User: The target is a bacterial DUF2188 domain-containing protein: MAGRNIHVTPHGNGWNVSREGEPVASSHHDTQEEAIEVATDAARRDRVELLVHGRDGQIRMRNSFGHDPAASKG

The starting nanobody, numbered sequentially along its chain, is: EVQLVESGGGLVQPGGSLTLSCAASGFTFSIYNMAWYRQAPGKKRELVAGVLKGGIALYMDSVKGRFTISRDNAKNSVYLQMNSLRAEDTAVYYCAASERWDSPPDYWGQGTLVTVSS

Co-folded model of the target and the binder:
């Protein structure tokens, strides 16, 4: 099955890391930076996209790990 | 005194490339998230790309795959490589610094103009 993209979403006073389409978050973090770090590790591992939402719930920023072109290798 | 000084803006043809630089001073660069914003005439300023203090890069959807942000903590600098430029990328580009990613920027540069036109 294709991997599921990783979302960082606002939840309470913090941020959830969750897989696309799953109702239960993988983890919760107090700061957006912590959530982004965990989500980036997961997205790199799964070779999927990372989608970072703003406080209003809208997708604001993203990065992709589904391809491995030389410019994106990190 | 905090300073963010952008350079590298100019006139470029569609499909062309440009590299923006931002030199920072007056604060502890390594603990700040750095970002590029842009503002086109008559439009709201928008976040284009960010590179967090830990080195993770993030992009708005319309520039993902065309723009690359990077930072060099040893030089207190952040860069934006812009490829495959389009007319809609025409804007004043601002370097910004924030201690927390989910907060408005603490510091702004003066801006550098990028014009994409034939």
């Amino acid at each position: 099955m294709a991997g599921r993209n990783i979302h960082v979403t606002p939840h309470g006073n913090g941020w959830n890391v969750s897989r696309e389409g799953e109702p239960v978050a993988s983890s919760h973090h107090d700061t957006q930076e912590e959530a982004i770090e965990v989500a980036t590790d997961a997205a790199r591992r799964d070779r999927v996209e990372l989608l970072v939402h703003g406080r209003d719930g809208q997708i604001r920023m993203r990065n992709s790990f589904g391809h491995d072109p030389a410019a994106s290798k990190g | 005194e905090v300073q963010l000084v952008e350079s590298g803006g100019g006139l470029v043809q569609p499909g062309g490339s440009l590299t923006l630089s931002c030199a920072a001073s007056g604060f502890t660069f390594s603990i700040y998230n750095m970002a590029w914003y842009r503002q086109a005439p008559g439009k709201k300023r928008e976040l284009v790309a960010g590179v967090l203090k830990g080195g993770i890069a993030l992009y708005m959807d319309s520039v993902k795959g065309r723009f690359t942000i990077s930072r060099d903590n040893a030089k207190n600098s952040v860069y934006l490589q812009m490829n495959s430029l389009r007319a809609e990328d025409t804007a004043v580009y601002y370097c910004a610094a924030s201690e927390r990613w989910d907060s408005p920027p603490d510091y702004w540069g003066q801006g550098t103009l990028v014009t994409v036109s034939s």

All structures and binding effects discussed here are computed predictions, not laboratory measurements.

In the binder's CDR2, A57 makes a backbone hydrogen bond to target N63. Does A57H bring about stronger predicted binding than the starting design, our reference?

Reply: No, predicted binding roughly matches the reference, so A57 stays. H57 keeps the bond and touches target G74. Binder K53 gains a salt bridge to target E33, while binder W101 loses its backbone bond to that residue. These changes may offset one another.

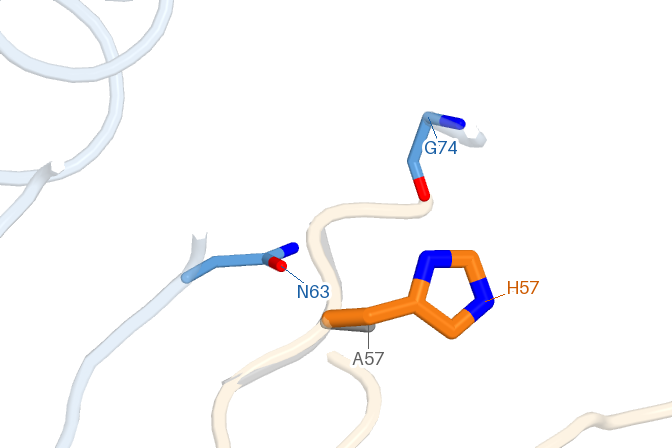
A57H beside target N63 and G74, with the old side chain gray, the new one orange and target residues blue. These views use one predicted model apiece and draw its polar contacts as dashes; some don't hold up in repeat predictions, and the text doesn't count them.

User: Binder L58 rests against target I36, V52 and M61, while binder D102 has a backbone bond to target Q32 and a salt bridge to R55. Describe the predicted binding consequence of L58Y with D102F in a phrase.

Reply: A large decline. The variant cannot be placed reliably on the target. Tyrosine may crowd the hydrophobic patch, and phenylalanine cannot form the salt bridge, but their effects are not separable here.

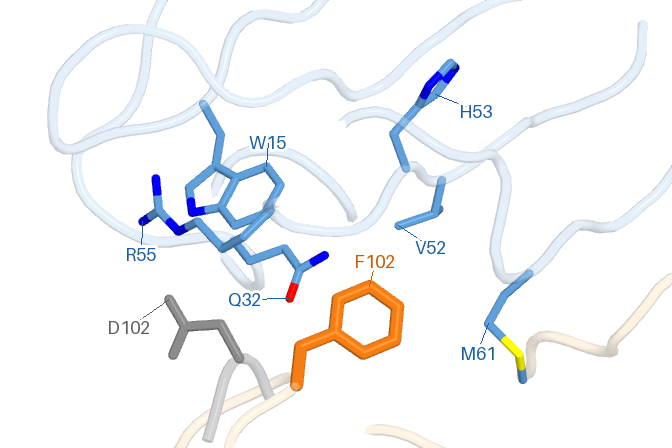
D102F overlaid on the reference pose, near target W15, Q32 and R55.

User: Binder L52 contacts target E33 and I36, and binder W101 contacts target Q32, E33 and M61. In terms of predicted binding, is L52N with W101F an improvement or a regression?

Reply: A regression, with no dependable binding geometry. A polar asparagine may suit target I36 poorly, or the smaller ring may cover less surface. Either mutation could be responsible.

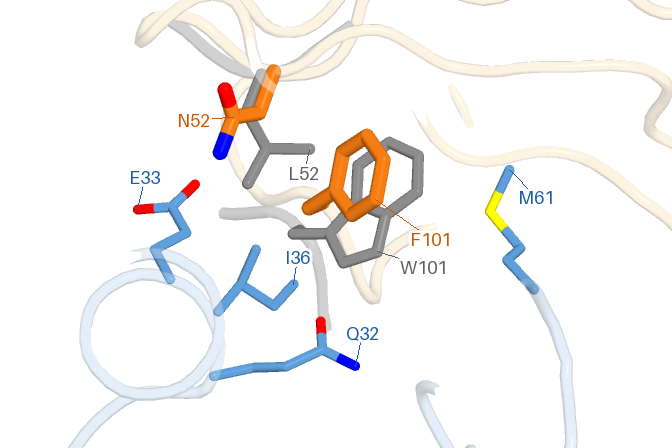
W101F and L52N with target Q32, E33, I36 and M61.

User: Y59 in CDR2 pairs its backbone with that of target R62 and leans on N63. What does Y59F do to the binder's predicted affinity?

Reply: It raises it, and this variant becomes the reference. F59 keeps the same contacts, and binder K64 gains a salt bridge to target E49. The hydroxyl appears dispensable, though the local contacts do not explain why removing it helps.

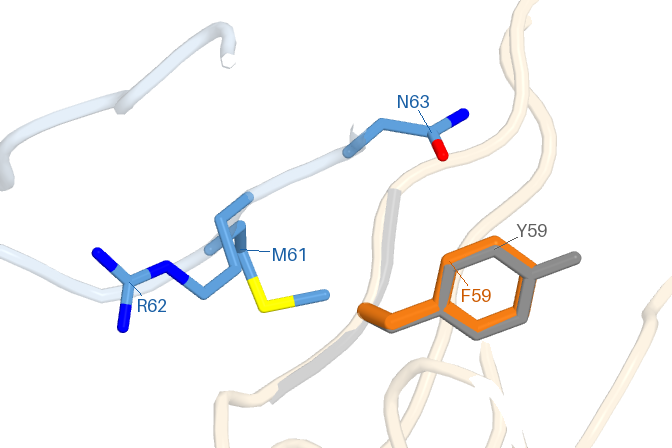
Y59F alongside target M61, R62 and N63.

User: I56 in CDR2 lies against I36, E37 and T40 on a target helix. Does I56R give stronger modelled binding than the reference?

Reply: No, modelled binding weakens sharply, and the binder's placement becomes uncertain. Arginine could in principle pair with target E37, but this stretch of helix seems to prefer a compact hydrophobic side chain.

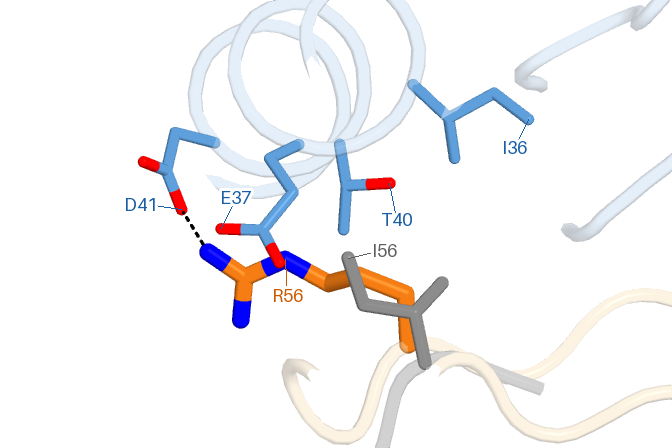
I56R near target I36, E37, T40 and D41.

User: Now I56R is combined with W101Q, which replaces the CDR3 ring lying against target Q32, E33 and M61. Briefly, what is the expected consequence for binding?

Reply: A steep decline, with no trustworthy pose. Since I56R alone already does great harm, this says little about glutamine at binder position 101.

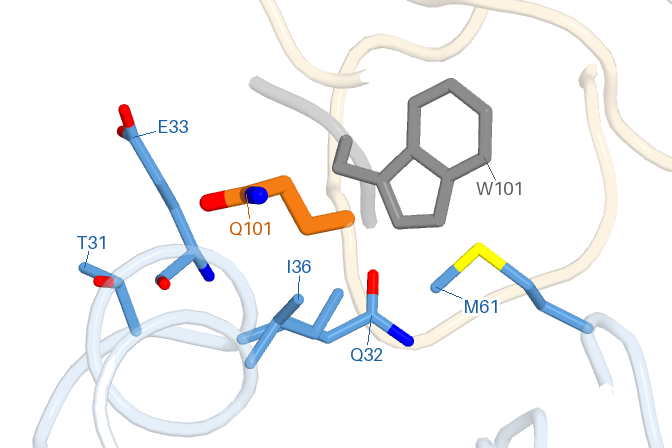
W101Q with target Q32, E33, I36 and M61.

User: I56G removes the side chain facing target I36, E37 and T40, and F59Y restores the tyrosine beside target R62 and N63. Is the pair a predicted improvement or regression in binding?

Reply: A regression. G56 only grazes target T40, while Y59 retains that position's contacts. Binder N33 and D102 lose hydrogen bonds to target E33 and Q32, and binder D61 loses its packing against target R62. Poorer helix coverage and the reversal of a helpful mutation probably both contribute.

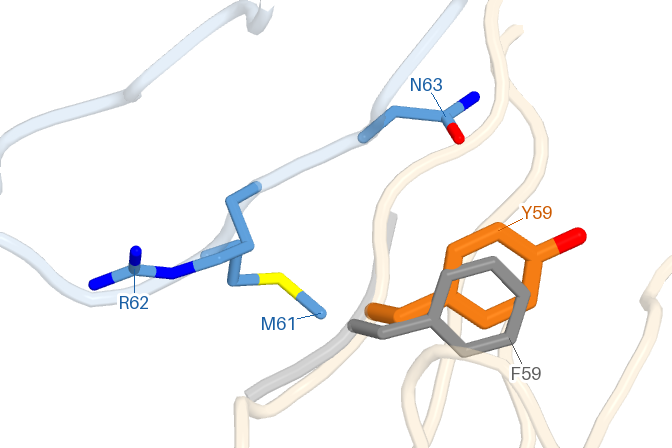
F59Y next to target M61, R62 and N63.

User: L52 in CDR2 sits against target E33 and I36. What does L52S do to computed affinity?

Reply: It lowers it greatly. S52 makes no lasting contact with the target, and binder W101 comes away from target M61. Serine is probably too small and polar to cover the helix, and the leucine may also help position CDR3.

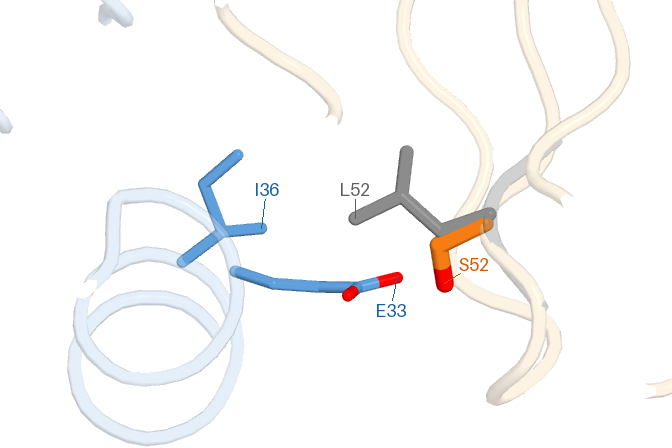
L52S facing target E33 and I36.

User: In CDR3, R100 just brushes target T31 and E33, while W101 meets target Q32, E33 and M61. Does R100K with W101F bring stronger predicted binding than the reference?

Reply: Yes, stronger binding is predicted, and both mutations enter the reference. K100 lightly touches target E33. F101 keeps the backbone bond to E33 and contact with E33 and M61, but no longer lies against Q32. A smaller aromatic ring appears sufficient, which casts suspicion on L52N in the earlier pairing. The contacts do not explain the gain, and neither mutation can take sole credit.

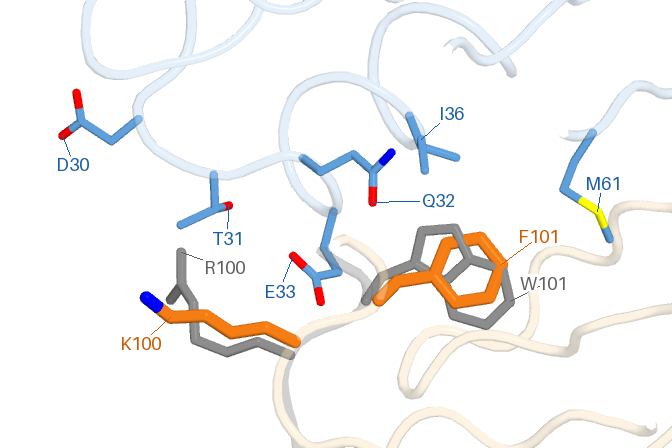
W101F and R100K among target T31, Q32, E33 and M61.

User: Binder L58 reaches I36 on the target's helix and V52 and M61 on its strands. Sum up the modelled binding consequence of L58V.

Reply: A large decline. V58 retains only target M61, and binder F101 loses its own contact there. Binder N33 gains packing against target E33 and binder K64 a hydrogen bond to target S64, without compensating. Valine is hydrophobic too, but apparently too short to span helix and strands.

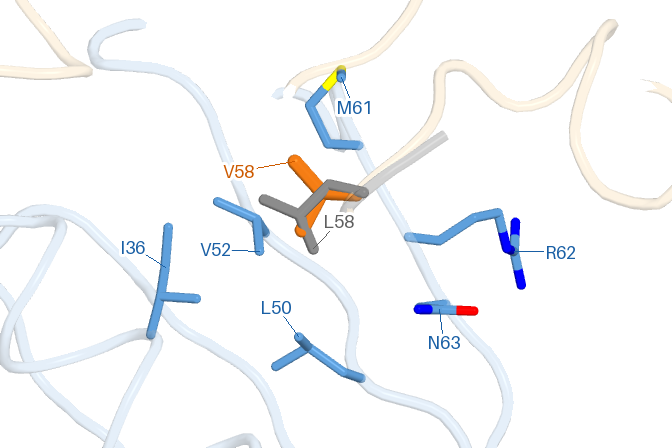
L58V with target I36, V52 and M61.

User: Binder A57 bonds through the backbone to target N63. Binder D102 now hydrogen-bonds to target W15 as well as engaging Q32 and R55. For predicted binding, is A57L with D102Y an improvement or a regression?

Reply: A severe regression, leaving no well-defined complex. Position 57 tolerates histidine, so losing aspartate's charge and polar bonds is the likelier cause, although leucine is not tested alone.

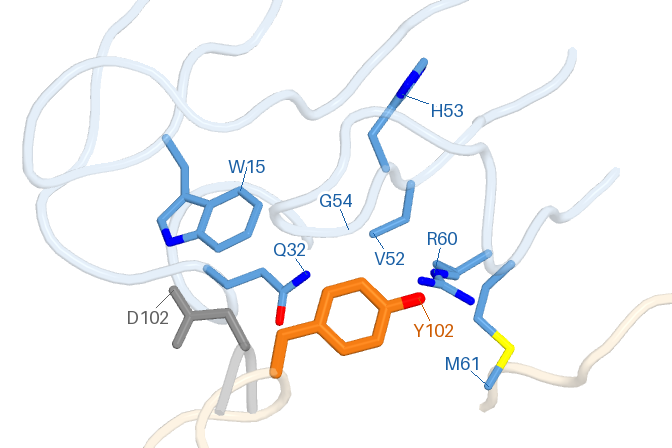
D102Y near target W15, Q32 and R60.

User: Returning to binder I56 and its contacts with target I36, E37 and T40, what does I56G alone do to expected affinity?

Reply: It lowers it. G56 keeps only a faint touch on target T40, and binder F101 loses target M61, although binder L58 picks up target L50. With F59 unchanged, the loss traces to the glycine, probably through missing hydrophobic contact or a more flexible CDR2.

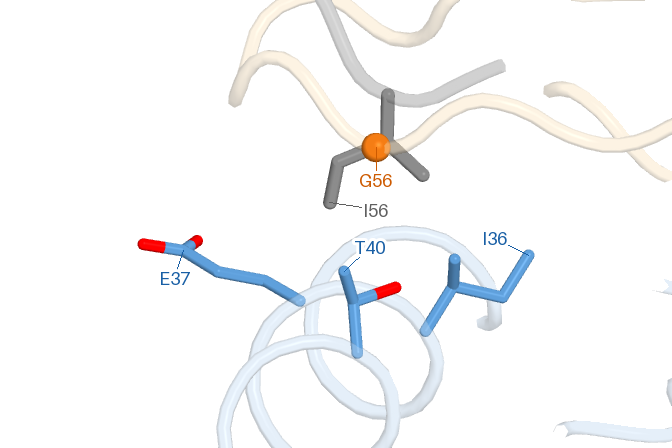
I56G opposite target I36, E37 and T40.

User: In CDR2, K53 hardly reaches target E33, and G54 has no persistent partner. Does K53Y with G54S produce stronger computed binding than the reference?

Reply: Yes, computed binding strengthens, and this variant becomes the reference. Y53 settles against target E33 and S54 against target E37. The pair seems to extend coverage of the helix with uncharged side chains that are comfortable beside glutamates. How the benefit divides between them is unknown.

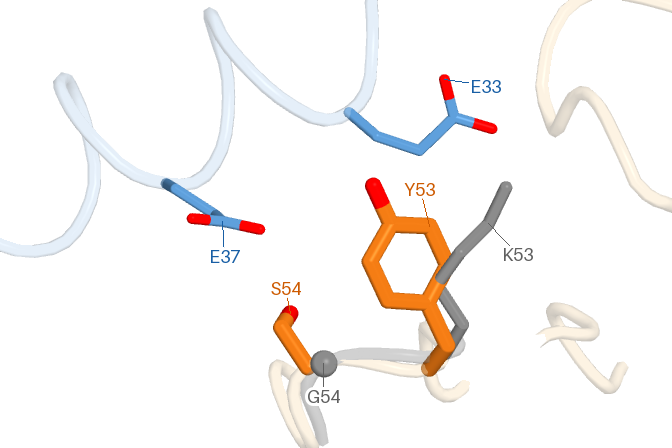
K53Y and G54S beside target E33 and E37.

User: Binder L58 contacts target I36, V52 and M61, whereas binder K100 only skims target E33. Describe in brief the predicted binding consequence of L58M with K100N.

Reply: A sharp decline. Both new residues keep the same partners, but binder F101 loses target M61. These contacts hardly account for so large a drop. Unbranched methionine may fit differently from leucine, or the lysine may matter more than its slight contact suggests.

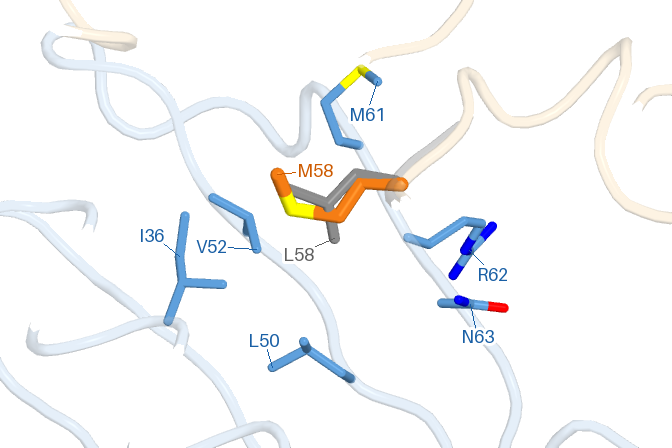
L58M amid target I36, V52 and M61.

User: Binder F101 rests on target M61 and makes a backbone bond to target E33. In modelled binding, is F101K an improvement or a regression?

Reply: A major regression, and the binder has no reliable docking position. A flexible, charged lysine probably cannot replace a flat nonpolar ring against methionine, even with the target's acidic E33 nearby.

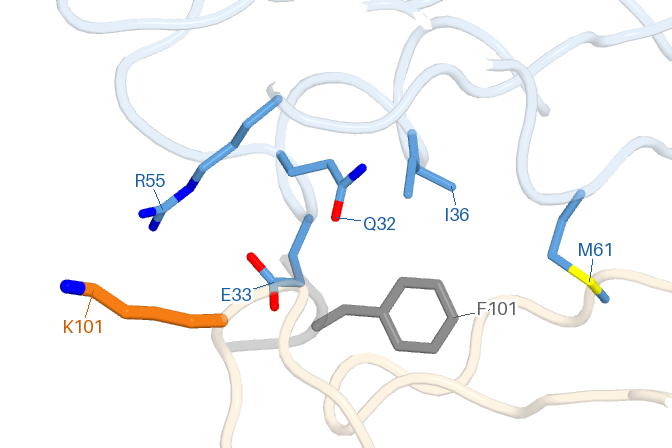
F101K with target Q32, E33 and M61.

User: Binder I56 covers target I36, E37 and T40, and binder L58 covers target I36, V52 and M61. What does I56N with L58R do to predicted affinity?

Reply: It lowers it drastically, and the arrangement of the complex is unresolved. Both mutations put polar groups where hydrophobic side chains meet target I36. Shielding such groups from water is likely costly, though the share of each is unclear.

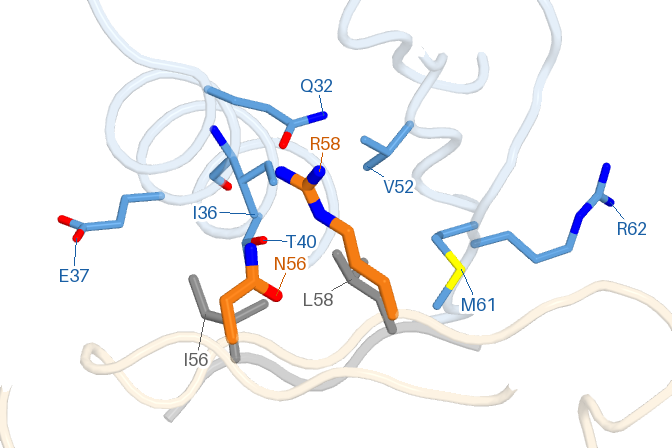
I56N and L58R overlaid on the reference pose, with target I36, T40, V52 and M61.

User: Binder L52 touches target E33 and I36, and the ring of binder F101 touches target M61. Does L52N with F101N lead to stronger expected binding than the reference?

Reply: No, expected binding is far weaker, and no credible pose emerges. The mutations are not separated, but the result agrees with L52S and F101K, suggesting that both sites need nonpolar bulk.

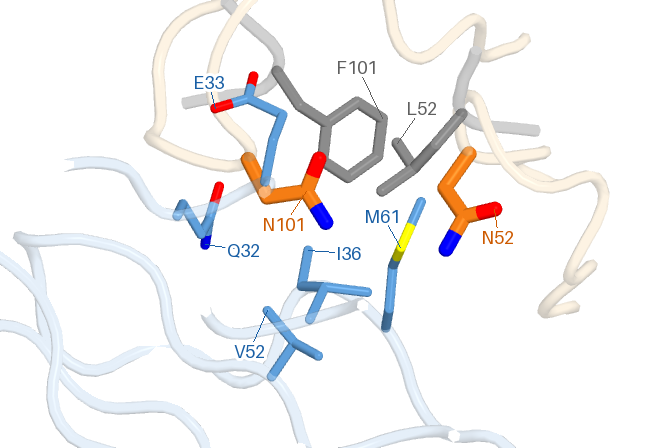
F101N and L52N near target E33, I36 and M61.

User: N33 in the binder's CDR1 hydrogen-bonds to target E33, and binder D102 engages target W15, Q32 and R55. What is the computed binding consequence of N33G with D102L?

Reply: A heavy decline. G33 has no stable contact, and L102 lies against target Q32 and R60, without the hydrogen bonds or salt bridge. Binder L58 and F101 gain contact with target R62 and I36, respectively, but extra packing apparently cannot replace the polar bonds lost across both sites.

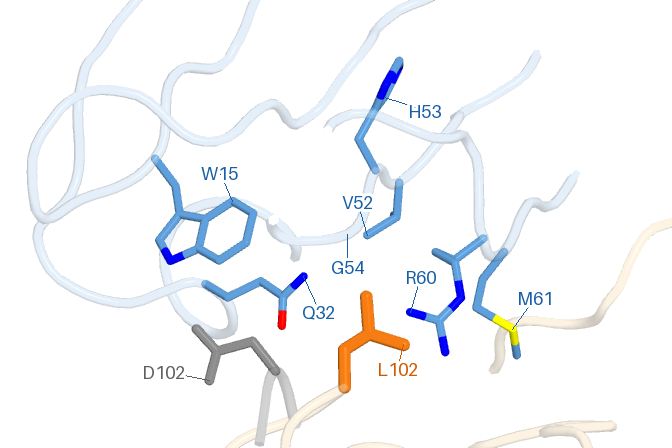
D102L among target W15, Q32 and R60.

User: D102Q alone puts a longer, neutral amide in place of the binder acid that bonds to target W15, Q32 and R55. Is it an improvement or a regression in predicted binding?

Reply: A large regression. Q102 still touches those residues and keeps the backbone bond to target Q32, but loses the hydrogen bond to W15 and the salt bridge to R55. Polarity alone seems insufficient: the site probably needs aspartate's negative charge, its short reach, or both.

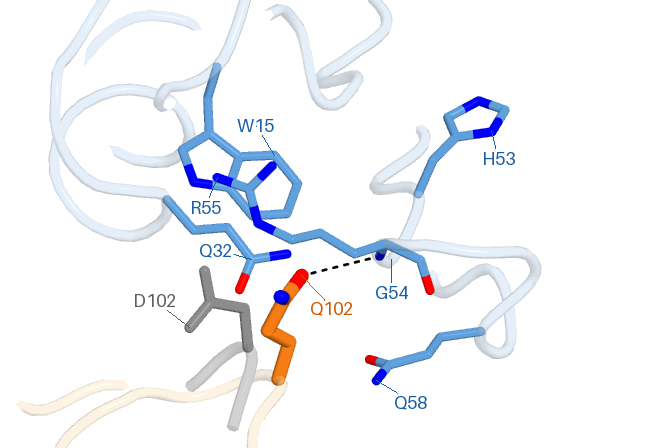
D102Q beside target W15, Q32 and R55.

User: Which design comes out best overall?

Reply: The one carrying K53Y, G54S, Y59F, R100K and W101F. It is predicted to bind far better than the starting nanobody, and its interface is modelled with confidence.

Its sequence is: EVQLVESGGGLVQPGGSLTLSCAASGFTFSIYNMAWYRQAPGKKRELVAGVLYSGIALFMDSVKGRFTISRDNAKNSVYLQMNSLRAEDTAVYYCAASEKFDSPPDYWGQGTLVTVSS

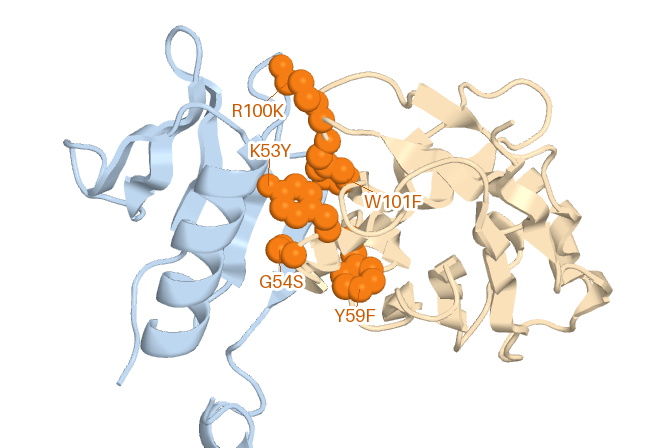
The whole final complex, with the target pale blue, the binder pale orange and side chains that differ from the start as orange spheres.

User: What does this target want from a binder?

Reply: The predictions favor a hydrophobic center, with binder L52, I56 and L58 gathered around target I36, and L58 also reaching target V52 and M61. An aromatic ring at binder position 101 joins framework L47 against target M61.

Around that center, they favor specific polar bonds, most clearly those of binder D102 with target W15, Q32 and R55. Binder N33 bonds to target E33, and binder A57 and F59 make backbone bonds to target N63 and R62. Framework D61 and K64 form salt bridges with target R62 and E49, though no variant tests them.

The predicted gains come from modest changes: phenylalanine at binder position 59, K100 together with F101, and Y53 together with S54 along the target helix. The changes to avoid are shrinking binder residues 52, 56 or 58, introducing polar or charged side chains there or at 101, and replacing the aspartate at 102.